# Nanobody design against pyrimidine/purine nucleoside phosphorylase

The target was pyrimidine/purine nucleoside phosphorylase from Geotalea uraniireducens.

Target sequence: MSEFKNVTIIREANVYFNGGVTSRTIIFDSGCKKTLGVMMPGDYEFNTGSAELMEILSGDLDVLLPGADSWQTIKGGESFDVPANAAFKLKVKSLTDYCCSFLD

Starting nanobody, numbered sequentially rather than by an antibody scheme: EVQLVESGGGLVKPGGSLRLSCAASGFTFSSYFMAWFRQAPGKEREFVSAIWVRGNTQYVDSVKGRFTISRDNAKNSLYLQMNSLRAEDTAVYYCAASRHGRTDRALFDYWGQGTLVTVSS

Backbone model:
Amino acid sequence: MSEFKNVTIIREANVYFNGGVTSRTIIFDSGCKKTLGVMMPGDYEFNTGSAELMEILSGDLDVLLPGADSWQTIKGGESFDVPANAAFKLKVKSLTDYCCSFLD
Amino acid sequence: EVQLVESGGGLVKPGGSLRLSCAASGFTFSSYFMAWFRQAPGKEREFVSAIWVRGNTQYVDSVKGRFTISRDNAKNSLYLQMNSLRAEDTAVYYCAASRHGRTDRALFDYWGQGTLVTVSS
Repeated sequence: MSEFKNVTIIREANVYFNGGVTSRTIIFDSGCKKTLGVMMPGDYEFNTGSAELMEILSGDLDVLLPGADSWQTIKGGESFDVPANAAFKLKVKSLTDYCCSFLD
Repeated sequence: EVQLVESGGGLVKPGGSLRLSCAASGFTFSSYFMAWFRQAPGKEREFVSAIWVRGNTQYVDSVKGRFTISRDNAKNSLYLQMNSLRAEDTAVYYCAASRHGRTDRALFDYWGQGTLVTVSS
């Protein structure tokens, strides 16, 4: 079981794709930010500014990373990195719980 | 010291146009994801439009086809061309900058003080 202690939680949800992807923003004392969220089954495309670590806590999806020629399957307990200033695509196959970390 | 300073707001009748500008200083403008948000009286600040470093753009559905975001990196400026304005577009409009490339309000590092747009007949 994992947990974040002594954090600020922004009460208002982040909502994308009419509710297909949602999250809450977590702010650590260091000023570091992460998002905890849920993705419903569906196809999504995201753009990055900073690089990201996507940790899949539970779920099942395929990801197409920048420069990749094929989709990669990611399941609960796995993660993937996305480069800065890029785009990636997701095919979410089941309800997915995730944590996104912004890499500086 | 980082500053974002919006201008171009004002009173306009429905169907009219305004162009908002945001002058940026104190950071490397060309490296930042830029966005416009707005806040109507009694409502939460909401996403309007964004432009990534790569130049791709996003708009909230209610403004698609009417608003155009652009940036001029040589002038460190962000713009919002607003056409076919409606009463529901009345709000204070904010310029915002982020390193993270997400439209989540909490992920923006820098905010302007806002410029008021009033659309009324």

All structures and effects on binding described here were computed by a predictive model, and none was measured.

Trial 1. The replacement p.Arg54His changed a CDR2 residue of the binder that rested against target Asn85. Predicted binding improved over the starting design, and this variant became the incumbent. His54 touched target Asn47, Asn85 and Ala86, and hydrogen-bonded to Asn47 and the backbone of Asn85. A compact ring able to donate and accept hydrogen bonds probably suited this polar patch better than a long, flexible arginine.

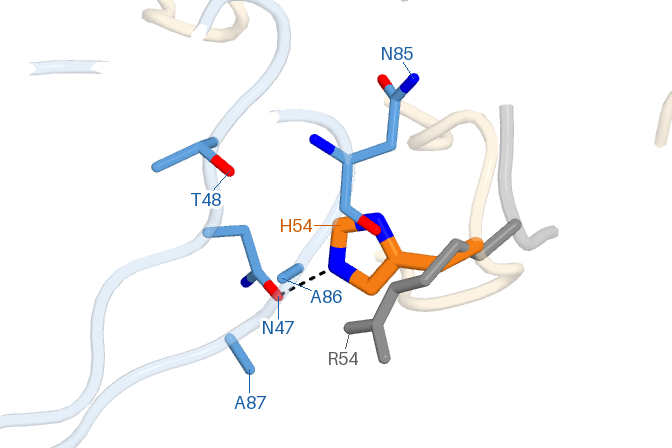
The site of p.Arg54His, with the old side chain in gray, the new one in orange and target residues, including Asn47, Asn85 and Ala86, in blue. Dashes in these pictures mark polar contacts in a single prediction; the text follows the consensus of the predictions, so the two can differ.

Trial 2. In CDR3, p.Ala106Gly removed the methyl group from a residue that touched target Ile10 and made a backbone hydrogen bond to target Lys33. Predicted binding was reduced, so alanine stayed. Gly106 kept the hydrogen bond but lost the Ile10 contact. The cost may have come from that lost packing or from glycine's greater backbone freedom.

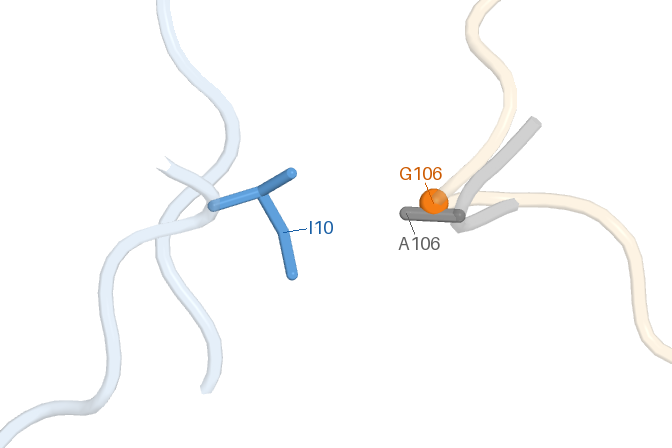
The p.Ala106Gly replacement beside target Ile10.

Trial 3. Binder His100, in CDR3, lay against target Phe102, hydrogen-bonded to target Ser50 and shared a backbone hydrogen bond with target Gly49. With p.His100Gly, predicted binding was probably reduced, and the incumbent was kept. Gly100 preserved only the Gly49 bond, although binder Arg99 gained a backbone hydrogen bond to Ser50 and binder Arg102 reached target Phe46. These gains may not have made up for losing a side chain against Phe102.

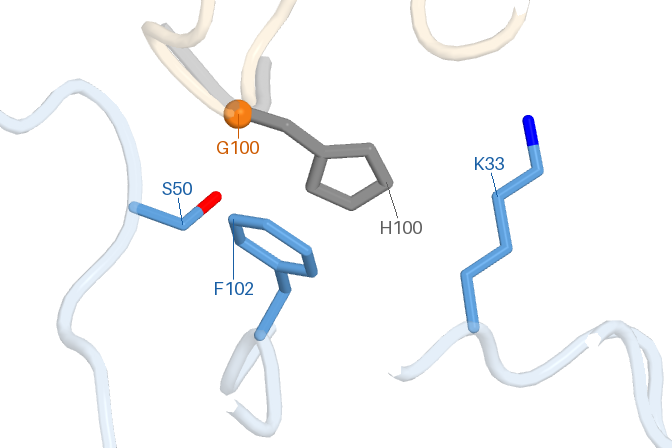
Target Lys33, Ser50 and Phe102 around p.His100Gly.

Trial 4. The replacement p.Leu107Glu put a negative charge where a CDR3 leucine had nestled against target Lys33 and Phe102. Predicted binding was greatly reduced, and the change was dropped. The model could no longer place the binder with confidence. A likely reason was that a carboxylate, which is costly to remove from water, made a poor substitute for leucine beside an aromatic ring.

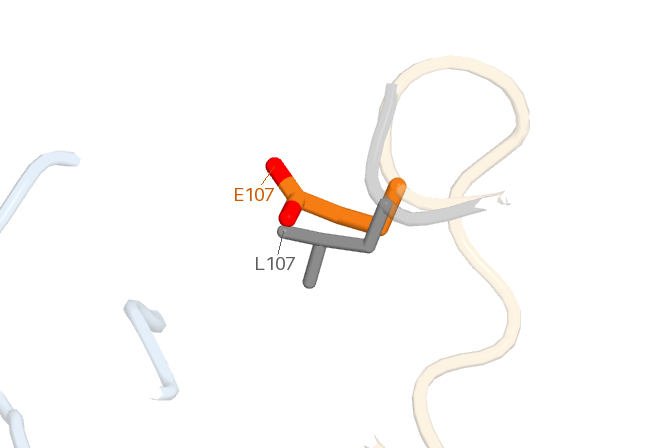
A view of p.Leu107Glu, with the earlier binder superimposed on the new pose.

Trial 5. In CDR2, p.Asn56Leu replaced a residue that both touched and hydrogen-bonded to target Asn47. A large reduction in predicted binding left the incumbent in place. No reliable pose emerged. Leucine is close to asparagine in size but has no polar side-chain atoms, which suggested that the hydrogen bond mattered more than simply filling the space.

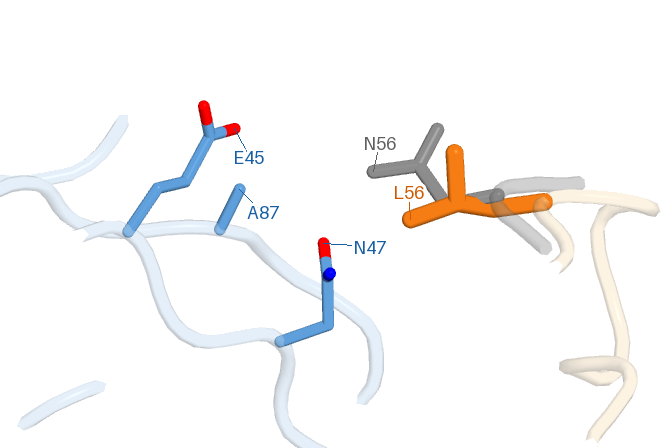
The p.Asn56Leu replacement with target Glu45, Asn47 and Ala87.

Trial 6. The replacement p.His100Leu exchanged the binder histidine that contacted target Gly49, Ser50 and Phe102 for a nonpolar residue. Predicted binding improved, and Leu100 joined His54 in the incumbent. Leucine kept the backbone bond to Gly49 and the packing against Phe102 but gave up the Ser50 hydrogen bond, while binder Ala106 eased away from target Ile10. Taken with the glycine result, this suggested that covering Phe102 mattered more than bonding to Ser50, though the contacts alone did not explain the gain.

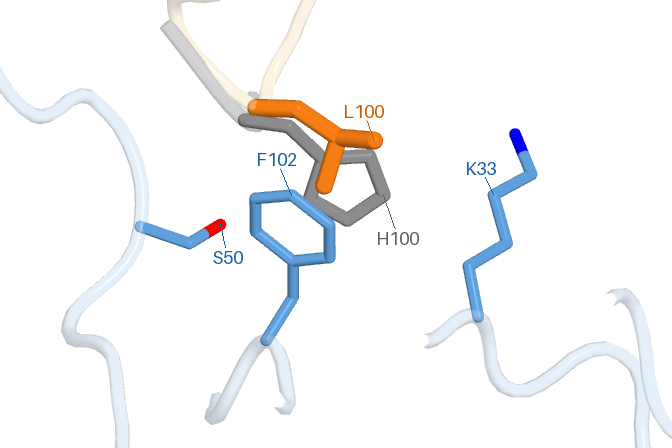
The site of p.His100Leu, with target Lys33, Ser50 and Phe102.

Trial 7. Binder Ala106 now only grazed target Ile10, and p.Ala106Ile enlarged its side chain. Predicted binding was essentially unchanged, so alanine was retained. Ile106 packed against Ile10, binder Arg99 gained a salt bridge to target Asp104, and the binder's framework Glu44 no longer sat near the like-charged target Glu12. These favorable-looking changes brought no clear benefit, so extra bulk here appeared to be tolerated but unnecessary.

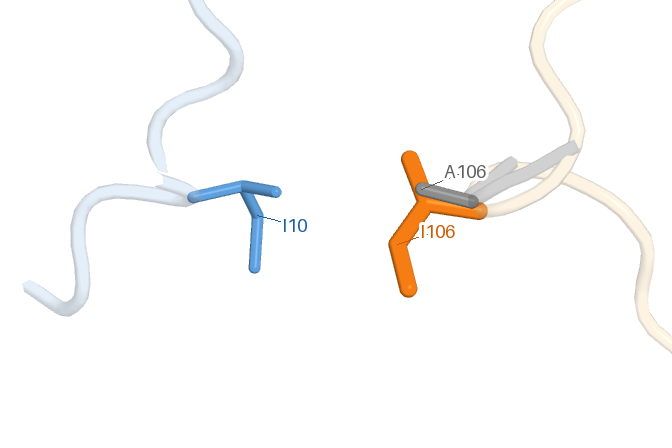
Target Ile10 next to p.Ala106Ile.

Trial 8. In CDR3, p.Arg102Tyr replaced an arginine that formed a salt bridge with target Glu52 and leaned on target Phe102. Predicted binding was sharply reduced, and the variant was set aside. Its pose was too uncertain for contacts to be read. Tyrosine can pack against an aromatic ring but carries no positive charge, so the lost pairing with Glu52 was a plausible cause.

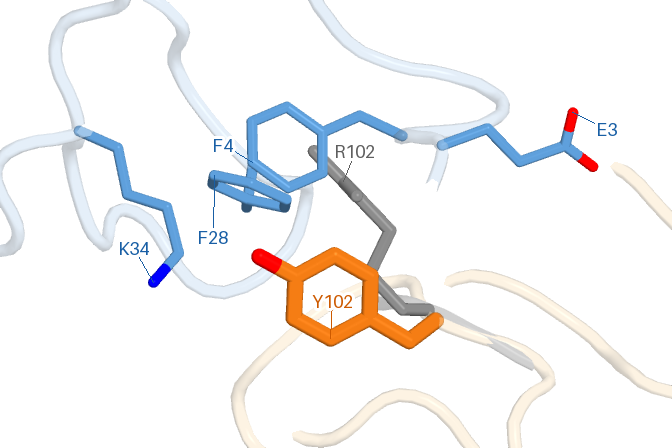
The p.Arg102Tyr replacement with target Glu3, Phe4, Phe28 and Lys34, the earlier binder overlaid on the new pose.

Trial 9. The binder's Asp104, in CDR3, touched target Asn14 and Tyr16 and hydrogen-bonded to the latter. The replacement p.Asp104Phe greatly reduced predicted binding and was not kept. The model found no convincing arrangement of the two proteins. Phenylalanine could not supply the side-chain hydrogen bond and may also have been too large for the site.

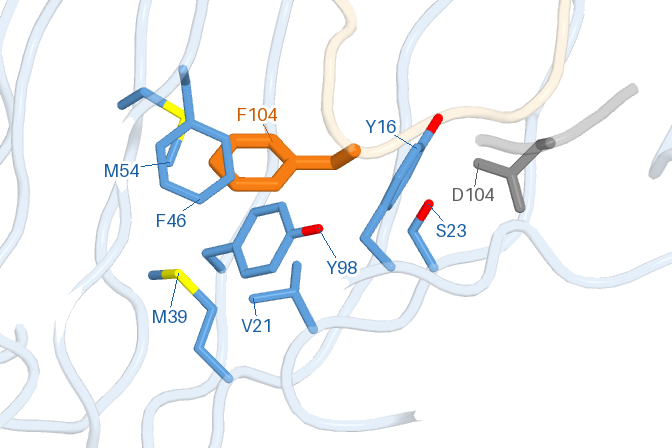
The earlier binder superimposed on the p.Asp104Phe pose, with target residues including Tyr16, Val21, Phe46 and Tyr98.

Trial 10. The replacement p.Asp109Gln lengthened and neutralized a CDR3 side chain that had no consistent contact with the target. Predicted binding was much reduced, and the incumbent stood. The binder's placement became uncertain, which no lost direct contact could explain. Asp109 may have helped hold the loop in shape from within the nanobody.

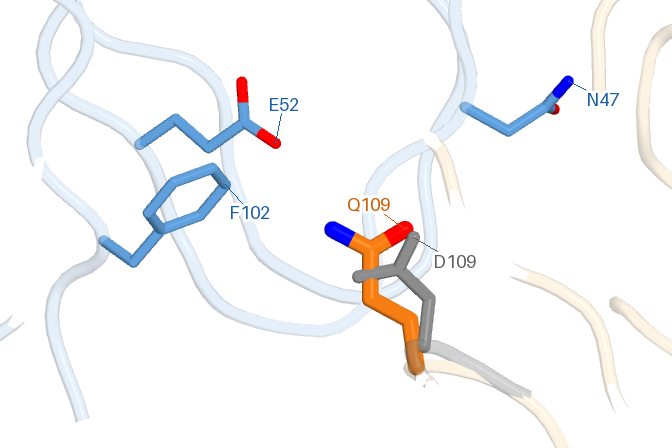
Target Asn47, Glu52 and Phe102 with p.Asp109Gln, the earlier binder aligned to the new pose.

Trial 11. In CDR2, p.Trp52Ser removed a large ring that lay against target Asn47. This left predicted binding about the same, and tryptophan stayed. The binder adopted a different pose, in which Ser52 hydrogen-bonded to target Asp104. Because the pose changed, the result did not show that the ring was dispensable in the original arrangement.

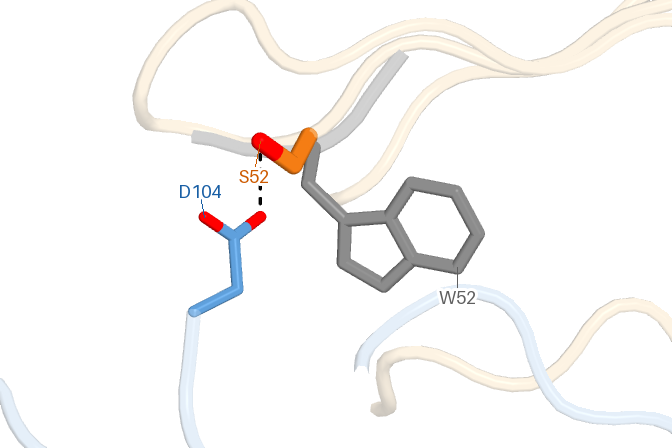
The p.Trp52Ser replacement and target Asp104, with the earlier binder overlaid on the new pose.

Trial 12. Binder Thr103, in CDR3, only brushed target Tyr16, and p.Thr103Val swapped its hydroxyl for a methyl group. There was no appreciable change in predicted binding, so the incumbent remained. Val103 was just as marginal against Tyr16, while binder Leu100 gained a backbone hydrogen bond with target Ser50 and binder Ala106 regained its packing against target Ile10. The threonine hydroxyl apparently contributed little.

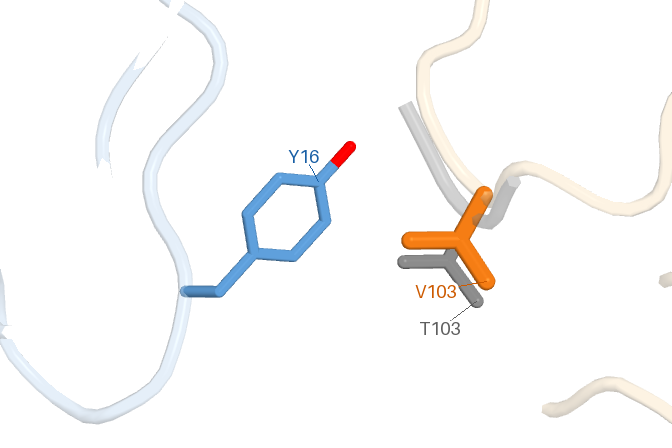
The site of p.Thr103Val beside target Tyr16.

Trial 13. The replacement p.His54Trp enlarged the binder ring that touched target Asn47, Asn85 and Ala86 and hydrogen-bonded to the first two. Predicted binding was strongly reduced, and histidine was kept. No dependable pose was obtained. The indole was probably too bulky for the patch, and its single nitrogen could not reproduce histidine's bonding pattern.

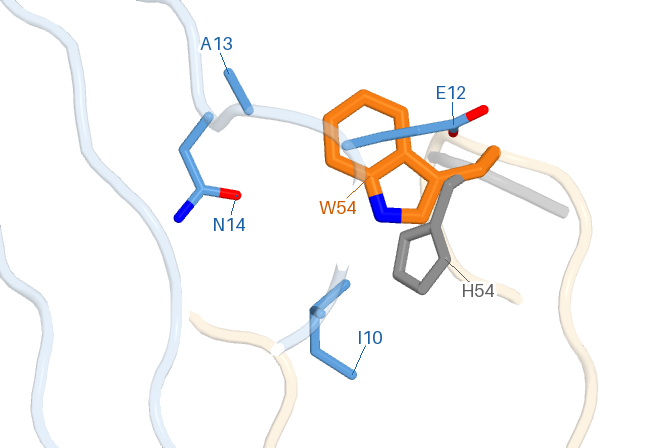
The earlier binder aligned to the p.His54Trp pose, with target Ile10, Glu12, Ala13 and Asn14.

Trial 14. At the same position, p.His54Ser put a small polar residue in place of the ring that met target Asn47, Asn85 and Ala86. The reduction in predicted binding was large, and His54 stayed. Ser54 scarcely reached Asn85 and made neither hydrogen bond, and binder Asn56 lost its packing against Asn47. New contacts from binder Trp52, Leu100 and Arg102 to target Thr48, Ser50 and Asn47, respectively, did not compensate. The site seemed to need histidine's reach and shape as well as its polarity.

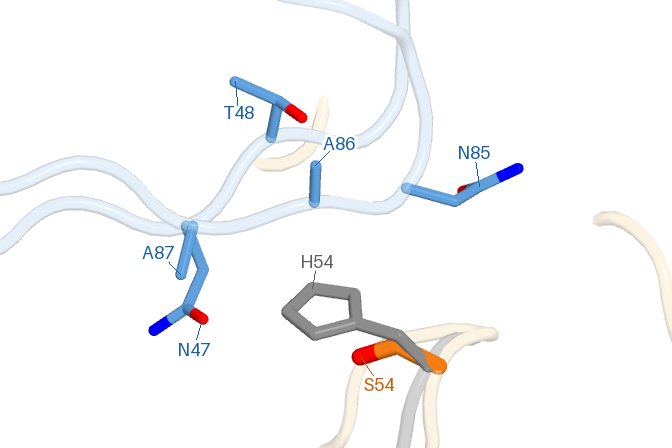
Target Asn47, Thr48, Asn85, Ala86 and Ala87 around p.His54Ser.

Trial 15. The replacement p.Thr103Pro altered the binder threonine that lightly touched target Tyr16. Predicted binding improved slightly, and Pro103 was carried forward with His54 and Leu100. The proline packed against Tyr16 more fully than threonine or valine had. Proline rings often sit well against aromatic side chains, and a stiffer loop may also have helped.

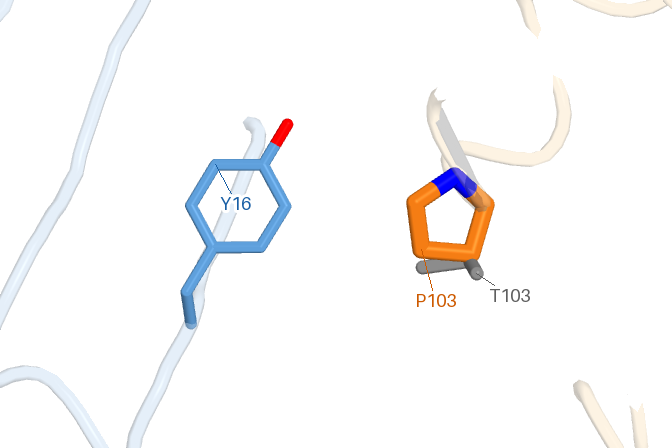
The p.Thr103Pro replacement next to target Tyr16.

Trial 16. In CDR3, p.Arg105Leu removed the positive charge that paired with target Glu12. Predicted binding was greatly reduced, so arginine was retained. The model could not settle on a trustworthy pose. A shorter, nonpolar side chain probably made a poor neighbor for the acidic Glu12, although the salt bridge may not have been the whole explanation.

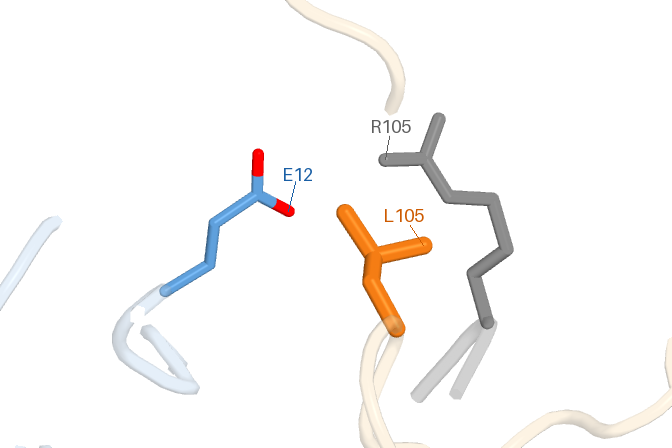
Target Glu12 at the site of p.Arg105Leu.

Trial 17. The replacement p.Asp109Ala shortened a binder residue that still made no lasting contact with the target. Predicted binding was reduced, and the incumbent held. Ala109 made no steady contact either, while binder Asp104 gained a hydrogen bond to target Asn14 and binder Leu107 gained packing against target Phe102. The contacts did not account for the loss, but both replacements at position 109 were consistent with an indirect, structural role for aspartate.

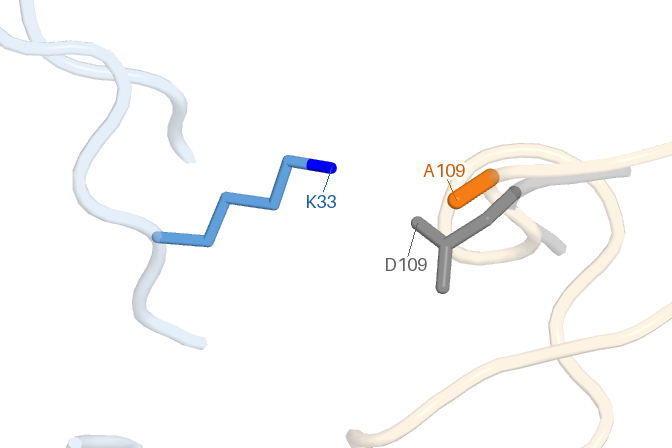
The p.Asp109Ala replacement with target Lys33.

Trial 18. With Pro103 now present, p.Leu100His restored the binder's original residue where leucine lay against target Phe102 and shared a backbone bond with target Gly49. Predicted binding was about unchanged, and leucine stayed. His100 touched Phe102 and hydrogen-bonded to target Ser50 but lacked the Gly49 bond. Binder Trp52 and Asp104 gained hydrogen bonds to the target's Asn47 backbone and Asn14, respectively, and binder Ala106 met target Thr25, while binder Arg105 lost its salt bridge to target Glu12. These shifts may have offset one another, and leucine's earlier advantage appeared to depend on the rest of the loop.

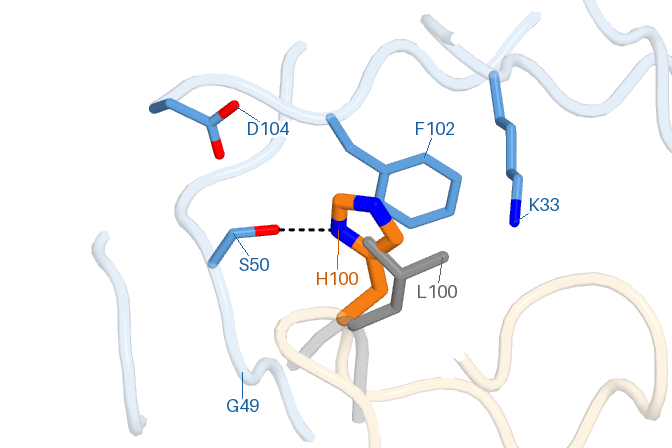
The site of p.Leu100His, with target Lys33, Gly49, Ser50, Phe102 and Asp104.

The best design overall was the incumbent from trial 15, carrying p.Arg54His, p.His100Leu and p.Thr103Pro. Its predicted binding was greatly improved over the start, and its interface was modelled with moderate confidence.

Final sequence: EVQLVESGGGLVKPGGSLRLSCAASGFTFSSYFMAWFRQAPGKEREFVSAIWVHGNTQYVDSVKGRFTISRDNAKNSLYLQMNSLRAEDTAVYYCAASRLGRPDRALFDYWGQGTLVTVSS

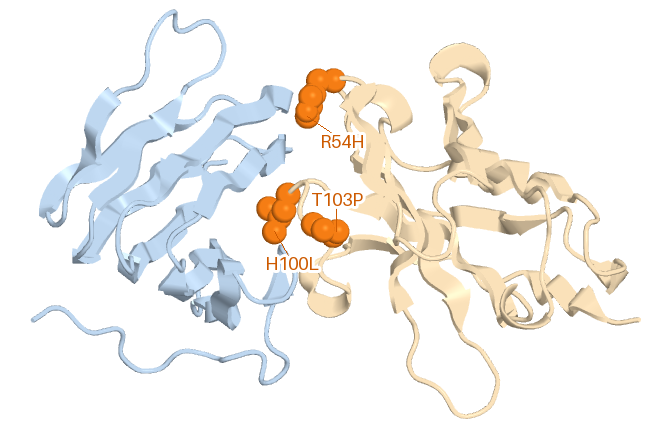
The whole final complex, with the target in pale blue, the binder in pale orange and the side chains that differ from the start as orange spheres.

Against this target, the predictions favored an interface carried by CDR2 and CDR3. In CDR2, they preferred polar side chains of the right size: histidine at 54 for target Asn47, Asn85 and Ala86, and asparagine at 56 for target Asn47. In CDR3, they favored arginines at 102 and 105, facing target Glu52 and Glu12, and a small hydrogen-bonding aspartate at 104 beside target Asn14 and Tyr16. The preferred packing came from leucine or histidine at 100 against target Phe102, proline at 103 for a slight gain against target Tyr16, and alanine or isoleucine at 106 near target Ile10. Leucine was favored at 107, where it lay against target Thr25 in the final model.

The predictions disfavored swapping the binder's charged or polar residues at 56, 102, 104 and 105 for hydrophobic or aromatic ones, placing an acid at 107, and making 54 much larger or smaller. They also disfavored glycine at 106 and probably at 100. Finally, they favored keeping binder Asp109, even though it had no steady contact with the target.